# A nanobody interface on a DUF433 protein

The surface covered by the nanobody spans helices and loops of a DUF433 domain-containing protein from Bacteroidota. It mixes acidic side chains with aromatic, aliphatic and a few basic ones.

Target sequence: MKSVILIQVMSNQLLTISPEVLGGTPVFFNTRVPVKNLFDYLKGGDSLKDFLTDFPSVSKEQALKVLSLAENILTINPANEAAA

Starting nanobody: QVQLQESGGGLVQPGGSLRLSCAASGRPLSDYPVSWFRQAPGKEREFVAVARRNRPSGFYADSVQGRFTVSRDDAKNTVYLQMNSLKPEDTAVYYCAIEVRLSSGSYEEYWGQGTQVTVSS

Predicted starting complex, target first:
Amino acid sequence: MKSVILIQVMSNQLLTISPEVLGGTPVFFNTRVPVKNLFDYLKGGDSLKDFLTDFPSVSKEQALKVLSLAENILTINPANEAAA
Amino acid sequence: QVQLQESGGGLVQPGGSLRLSCAASGRPLSDYPVSWFRQAPGKEREFVAVARRNRPSGFYADSVQGRFTVSRDDAKNTVYLQMNSLKPEDTAVYYCAIEVRLSSGSYEEYWGQGTQVTVSS
């Protein structure tokens, strides 16, 4: 049963991760633009607008949703999770 | 309609240098960010660098930061990728690409045919 738990982790049109490439870089859905590039821009002092200008196939909505996902992961309150 | 053509690939020893060119016809490259990608055997194309539209500094993937530099010559409608301190891991076919917004609002990608870079010890 290698029905292949193909983890379509981001089926909400945010990310593509190819299981065919082990260690493959996550990219914005329907692009070849690494998600890491957005974070590198911001960490380097560039704006979201600068990023979108240089990678025009990424929509503002996609970039903001990726940022919101990261925010949600980082701000998860453990007290709100169901007891295992 | 755009045609892109890469050139300057070849065989080089580790630590060596190459300069790739991406020449265009049909559209002025000065209007676009110009991205470089590479594809090693058995792998997907991966992002390498982008020559920014209105800034002289480029942006680079971590694996090439500090070793690769992009530049533009708008008079020749050409973008360059200067590759220094080459490693065997840099062996790949290198492609340049632009994205052109269609009237529908979607984007169409234009790619060159690629140029082979081989770094062999």

All structures here are computed, and every verdict on binding is a prediction drawn from a modeled interface, not a measurement. Residues are numbered sequentially along each chain, not by an antibody scheme. Each round makes a substitution in the baseline, the best design so far.

## CDR1 and CDR2 against the target helices

Round 1 makes F59I in CDR2, where the binder's phenylalanine rests against target N37, D40, Y41 and F55. Predicted binding is about the same, and the baseline stands. Isoleucine still reaches target D40 and Y41 but not N37 or F55, which suggests that the full spread of the ring is dispensable.

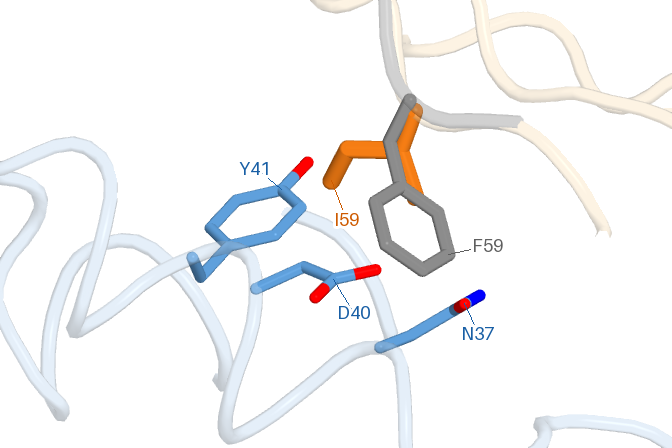
F59I with the old binder overlaid on the new pose, showing the old side chain in gray, the new in orange and target N37, D40 and Y41 in blue. Here and below, any dashes link polar atoms that lie close in one sampled model; the text goes by what most predictions agree on, which may be fewer bonds.

In round 2, V50W enlarges a CDR2 valine that touches target F55. The variant is less likely to bind, by the model, and is dropped. Tryptophan meets target P34 as well as F55, but the pose shifts and binder R52 loses its salt bridge to target D54. The indole is probably too bulky to fit without displacing its neighbors.

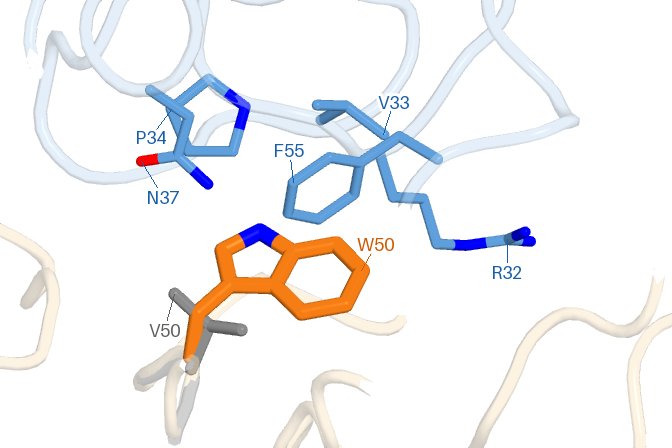
V50W near target R32, P34, N37 and F55, with the old binder overlaid on the new pose.

Round 3 introduces P33S in CDR1, replacing a proline that lies against target D54. The result is a predicted loss, so proline stays. The variant cannot be placed reliably on the target, leaving no contacts from which to explain the result.

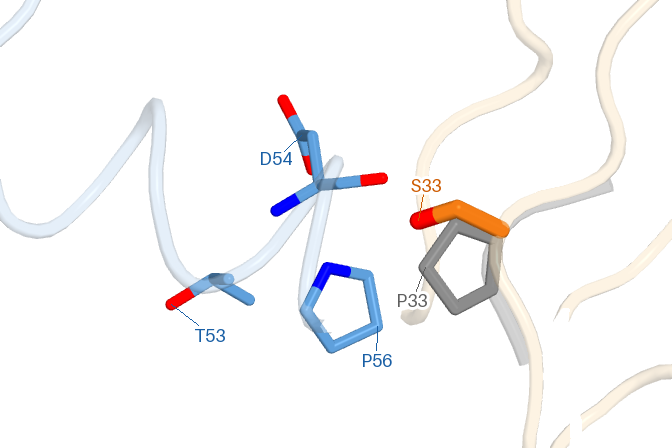
P33S beside target T53, D54 and P56.

R52L, in round 4, removes a CDR2 arginine that hydrogen-bonds to target Y41 and forms salt bridges with D46 and D54. The prediction hardly moves, and arginine is retained. Leucine keeps only the contact with Y41, while in a shifted pose binder R53 pairs with target D54. This neighboring arginine may compensate for the missing charge.

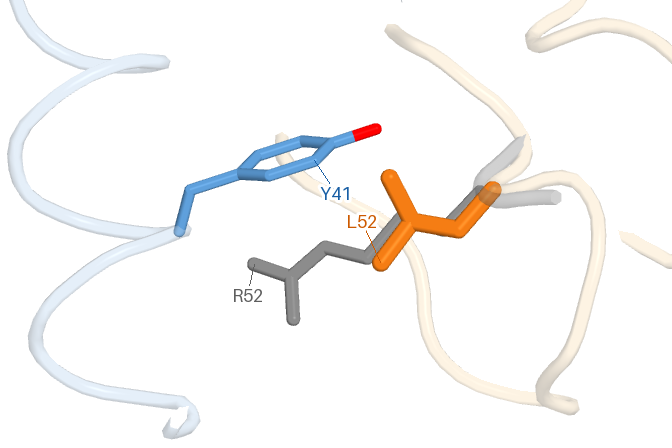
R52L against target Y41, with the old binder superimposed on the new pose.

## CDR3 and the CDR2 contacts around target Y41

Round 5 makes S106G at a CDR3 position with no persistent target contact. It brings a predicted gain and becomes the baseline. Glycine has no steady partner either, but binder Y107 trades its contact with target P56 for a hydrogen bond to the N30 backbone, and binder E99 now touches P56. The benefit seems indirect, perhaps because glycine permits a different loop conformation.

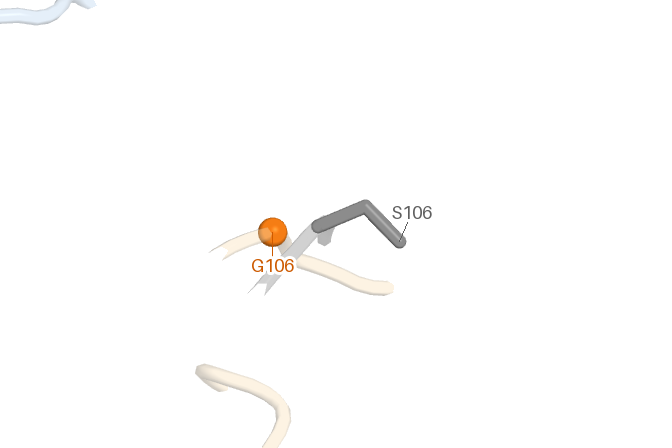
S106G, with no target residue near enough to be drawn.

In round 6, F59N puts a small amide in place of the ring lying across target N37, D40, Y41 and F55. The model finds binding about as likely as before, and F59 remains. Asparagine hydrogen-bonds to target N37 and D40, while the pose shifts and binder F47 parts from N37 and F55. New polar bonds may roughly offset lost packing.

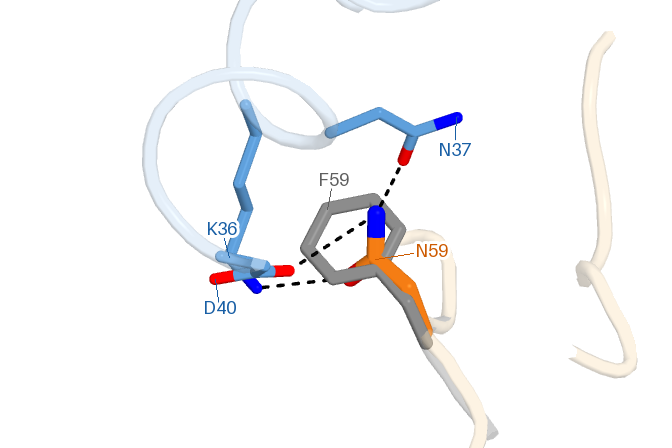
F59N with target K36, N37 and D40, the old binder overlaid on the new pose.

Round 7 tests Y107H in CDR3, where tyrosine touches target S57 and hydrogen-bonds to the N30 backbone. This design is more likely to bind, by the model, and the baseline becomes S106G/Y107H. Histidine makes the same contacts, and binder E44 loses touch with target L22. Neither observation explains the improvement.

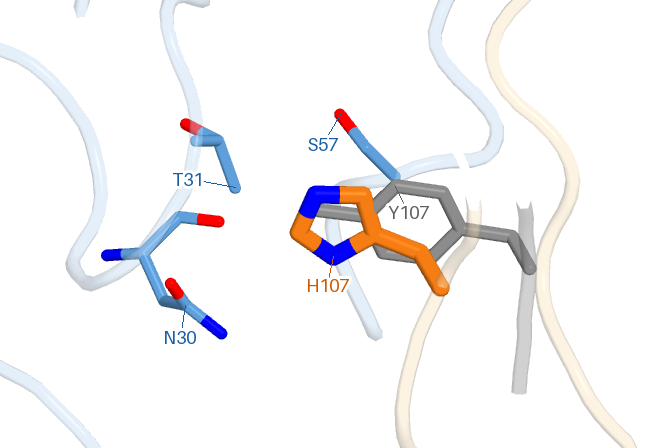
Y107H alongside target N30, T31 and S57.

Round 8 makes R52P, at an arginine that now hydrogen-bonds to target Y41 and pairs with D54. A predicted loss follows, leaving the baseline in place. Proline touches only Y41, and the pose shifts. Since leucine gives up the same charge without a clear cost, the likelier cause is proline's constraint on the CDR2 backbone or its lack of an amide hydrogen.

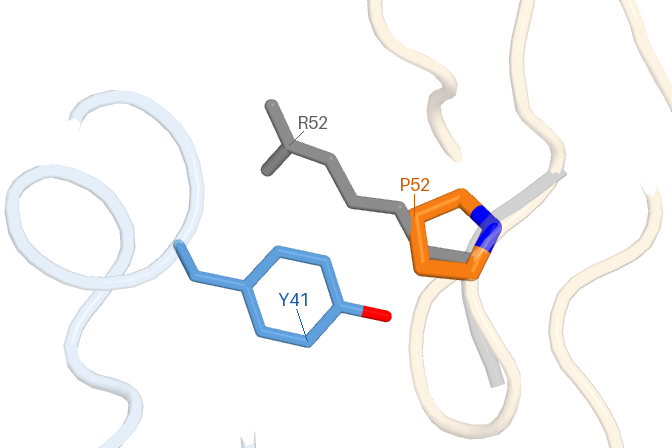
R52P next to target Y41, with the old binder laid over the new pose.

F59Y, in round 9, adds a hydroxyl to the binder ring that contacts target N37, D40, Y41 and F55. By the model, binding becomes less likely, and the substitution is set aside. Tyrosine preserves those contacts and adds hydrogen bonds to N37 and D40, so the contacts alone do not account for the loss. Possibly the new bonds fail to repay the cost of stripping water from the hydroxyl.

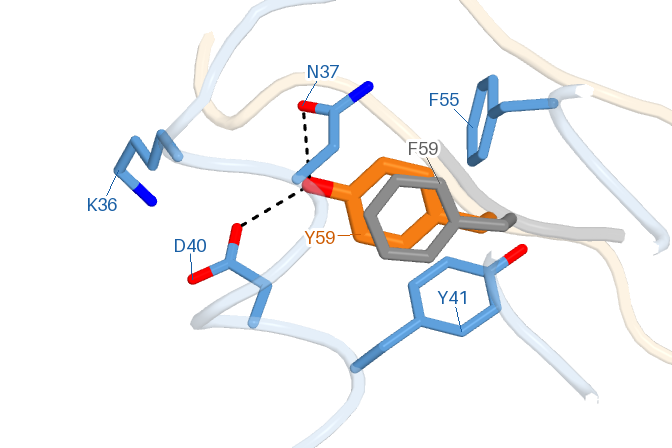
F59Y among target K36, N37, D40, Y41 and F55.

## The acidic patch around target D54

Round 10 makes P33A, at the CDR1 proline that now touches target D54 and P56. The outcome is a predicted gain, and P33A/S106G/Y107H is carried forward. Alanine keeps the D54 contact as the pose shifts: binder R53 gains a salt bridge to target D50, and framework F37 moves from target R32 to L22. A smaller, less constrained residue may let the nanobody settle differently.

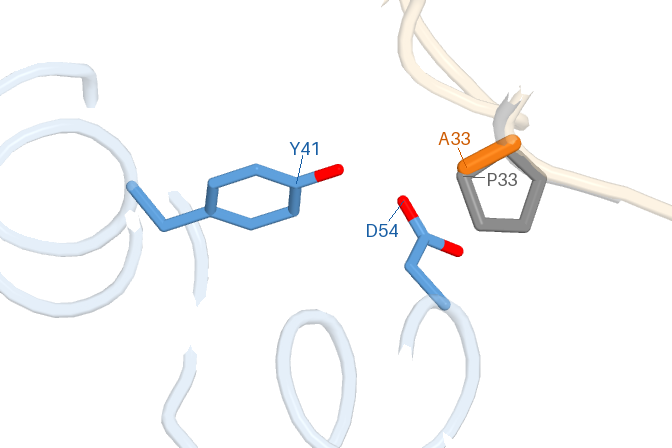
P33A near target Y41 and D54, with the old binder superimposed on the new pose.

In round 11, R53Q neutralizes a CDR2 arginine that forms salt bridges with target D50 and D54 and leans on T53. The variant is less likely to bind, by the model, so R53 stays. Glutamine retains the T53 contact and a backbone hydrogen bond to D54, but the salt bridges disappear. Positive charge therefore appears to matter at this position.

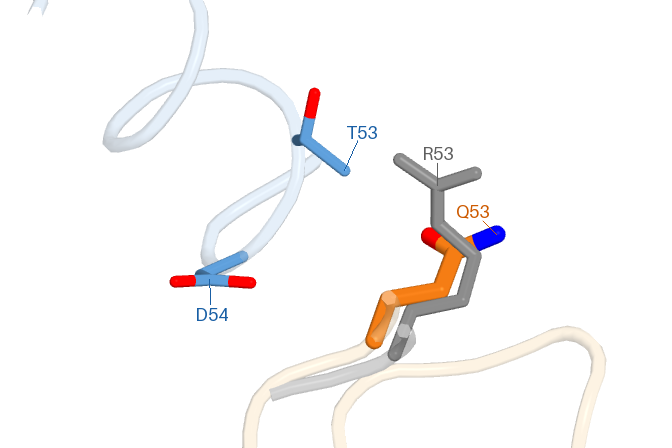
R53Q beside target T53 and D54, with the old binder overlaid on the new pose.

## Contacts at target R32, D46 and S57

Round 12 introduces E109N in CDR3, where glutamate forms a salt bridge with target R32. Predicted binding is essentially unchanged, as is the baseline. Asparagine finds no lasting partner on the target. The salt bridge probably contributes little on balance, as is common for ion pairs that compete with water.

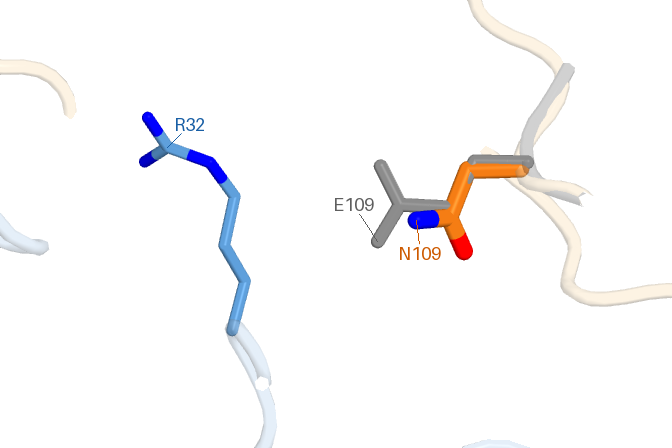
E109N and target R32.

Round 13 makes F59R, with the binder's ring now resting on target D40, Y41 and G44. The model predicts a loss, and phenylalanine is kept. Arginine maintains those contacts, hydrogen-bonds to the D40 and G44 backbones and pairs with D46. However, binder R53 loses its salt bridge to target D50 and its backbone bond to D54, so disruption elsewhere may outweigh the local additions.

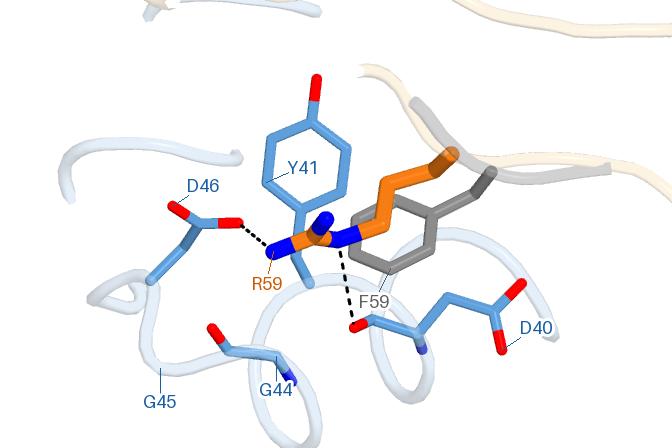
F59R among target D40, Y41, G44, G45 and D46.

E99W, in round 14, replaces a CDR3 glutamate that lies against target F55 and P56 and hydrogen-bonds to both the backbone and side chain of S57. It yields a predicted loss and is not adopted. Tryptophan touches only P56. An indole cannot accept hydrogen bonds as a carboxylate does, and losing the hold on S57 is a plausible cause.

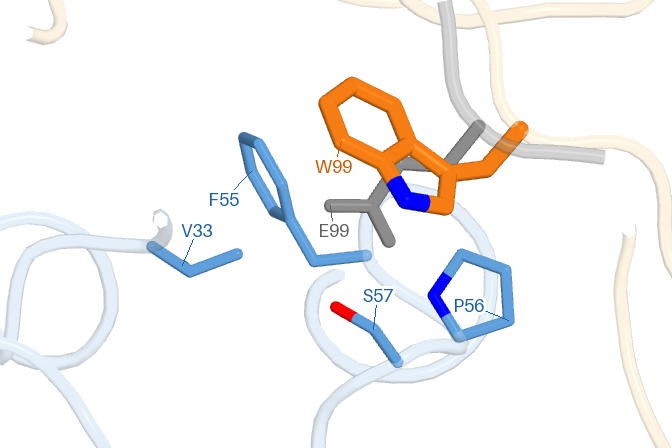
E99W with target V33, F55, P56 and S57.

In round 15, R52Q alters the CDR2 arginine, which in this baseline contacts target Y41 and pairs with D46. There is no clear predicted change, and R52 remains. Glutamine stays against Y41 and replaces the salt bridge with a hydrogen bond to D46. As with leucine, the implication is that this position does not need a charge.

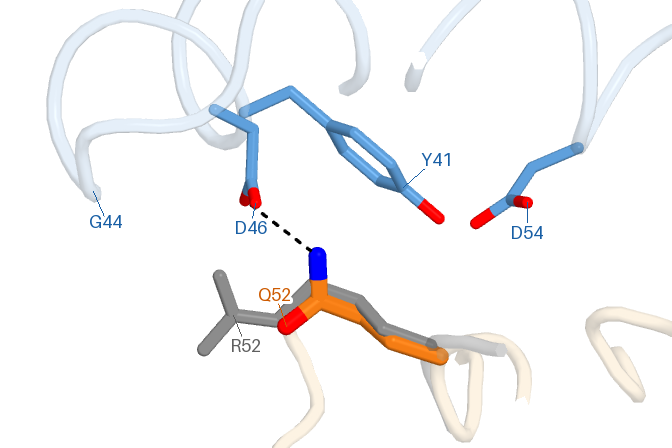
R52Q amid target Y41, G44, D46 and D54.

## CDR3 and CDR1 along target D54 to S57

Round 16 makes H107Y, restoring tyrosine where the binder's histidine touches target P56 and S57. The two designs are about equally likely to bind, by the model, and histidine stays. Tyrosine contacts the same residues. The advantage of histidine in round 7 may thus depend on the pose that precedes P33A.

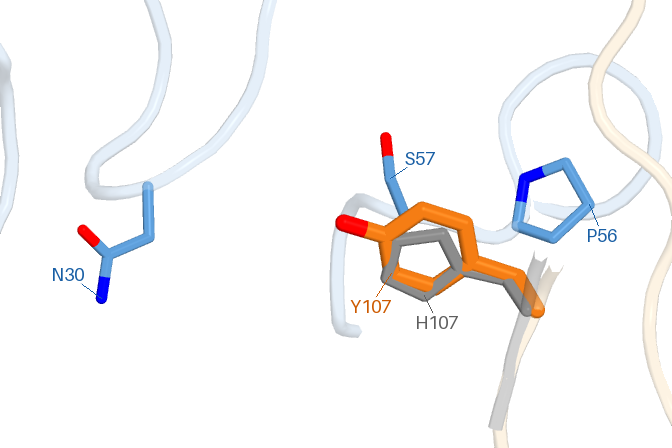
H107Y near target N30, P56 and S57.

Round 17 tests R101K at a CDR3 arginine resting against target P56. The prediction is level with the baseline, which is retained. Lysine also reaches P56, suggesting that either long, basic side chain can supply this contact.

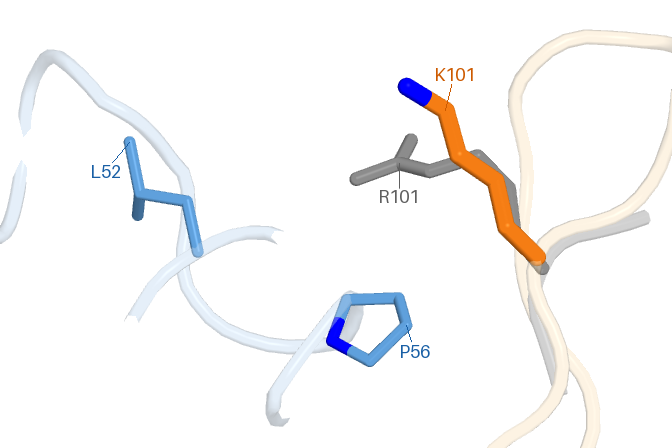
R101K beside target L52 and P56.

In round 18, A33S adds a hydroxyl to the CDR1 alanine that touches target D54. The predicted loss is large, and alanine is kept. Serine hydrogen-bonds to D54, but binder R53 loses its backbone bond to that residue and its salt bridge to target D50. The hydroxyl may compete for D54 or be costly to bury, either of which would also fit the loss with P33S.

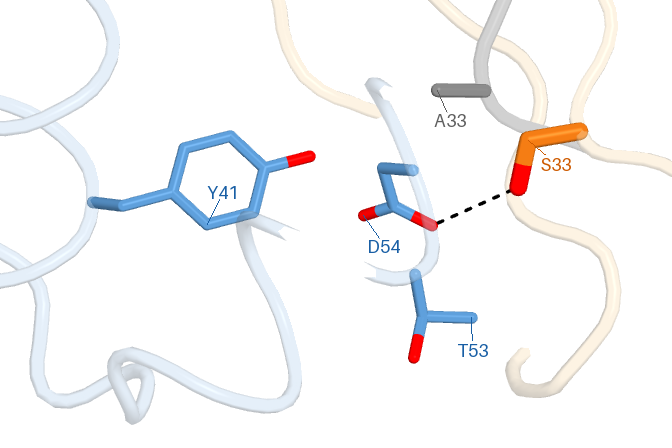
A33S with target Y41, T53 and D54.

## The interface as a whole

The best design overall is P33A/S106G/Y107H. By the model it is far more likely to bind than the starting nanobody, although confidence in its predicted interface is only moderate.

Final sequence: QVQLQESGGGLVQPGGSLRLSCAASGRPLSDYAVSWFRQAPGKEREFVAVARRNRPSGFYADSVQGRFTVSRDDAKNTVYLQMNSLKPEDTAVYYCAIEVRLSSGGHEEYWGQGTQVTVSS

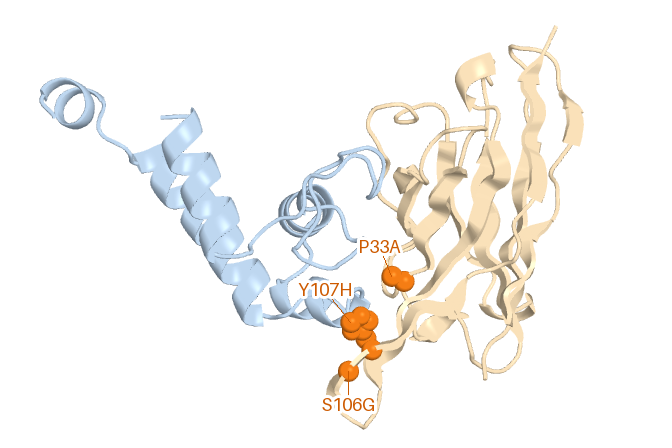
The final complex, with the target in pale blue, the binder in pale orange and the side chains changed by P33A/S106G/Y107H as orange spheres.

The predictions favor a binder that meets target D50 and D54 with a positive charge at position 53, and target S57 with a hydrogen-bond acceptor such as glutamate at 99. They favor compact nonpolar side chains nearby: alanine at 33 against target D54, and valine at 50 against F55. In CDR3, glycine is preferred at 106, while histidine at 107 has an edge over tyrosine only in the earlier baseline. Framework F37, F47 and W111 cover target L22, P34 and R32 respectively, but their importance is untested.

Other binder positions are more permissive. Position 52 accepts leucine or glutamine against target Y41, 101 accepts lysine, and 109 can give up its salt bridge. At 59, isoleucine and asparagine do about as well as phenylalanine. The predictions disfavor serine at 33, proline at 52, glutamine at 53, tryptophan at 50 or 99, and tyrosine or arginine at 59. Several of these add hydrogen bonds or a salt bridge, so on this surface a new contact is best judged together with what it displaces.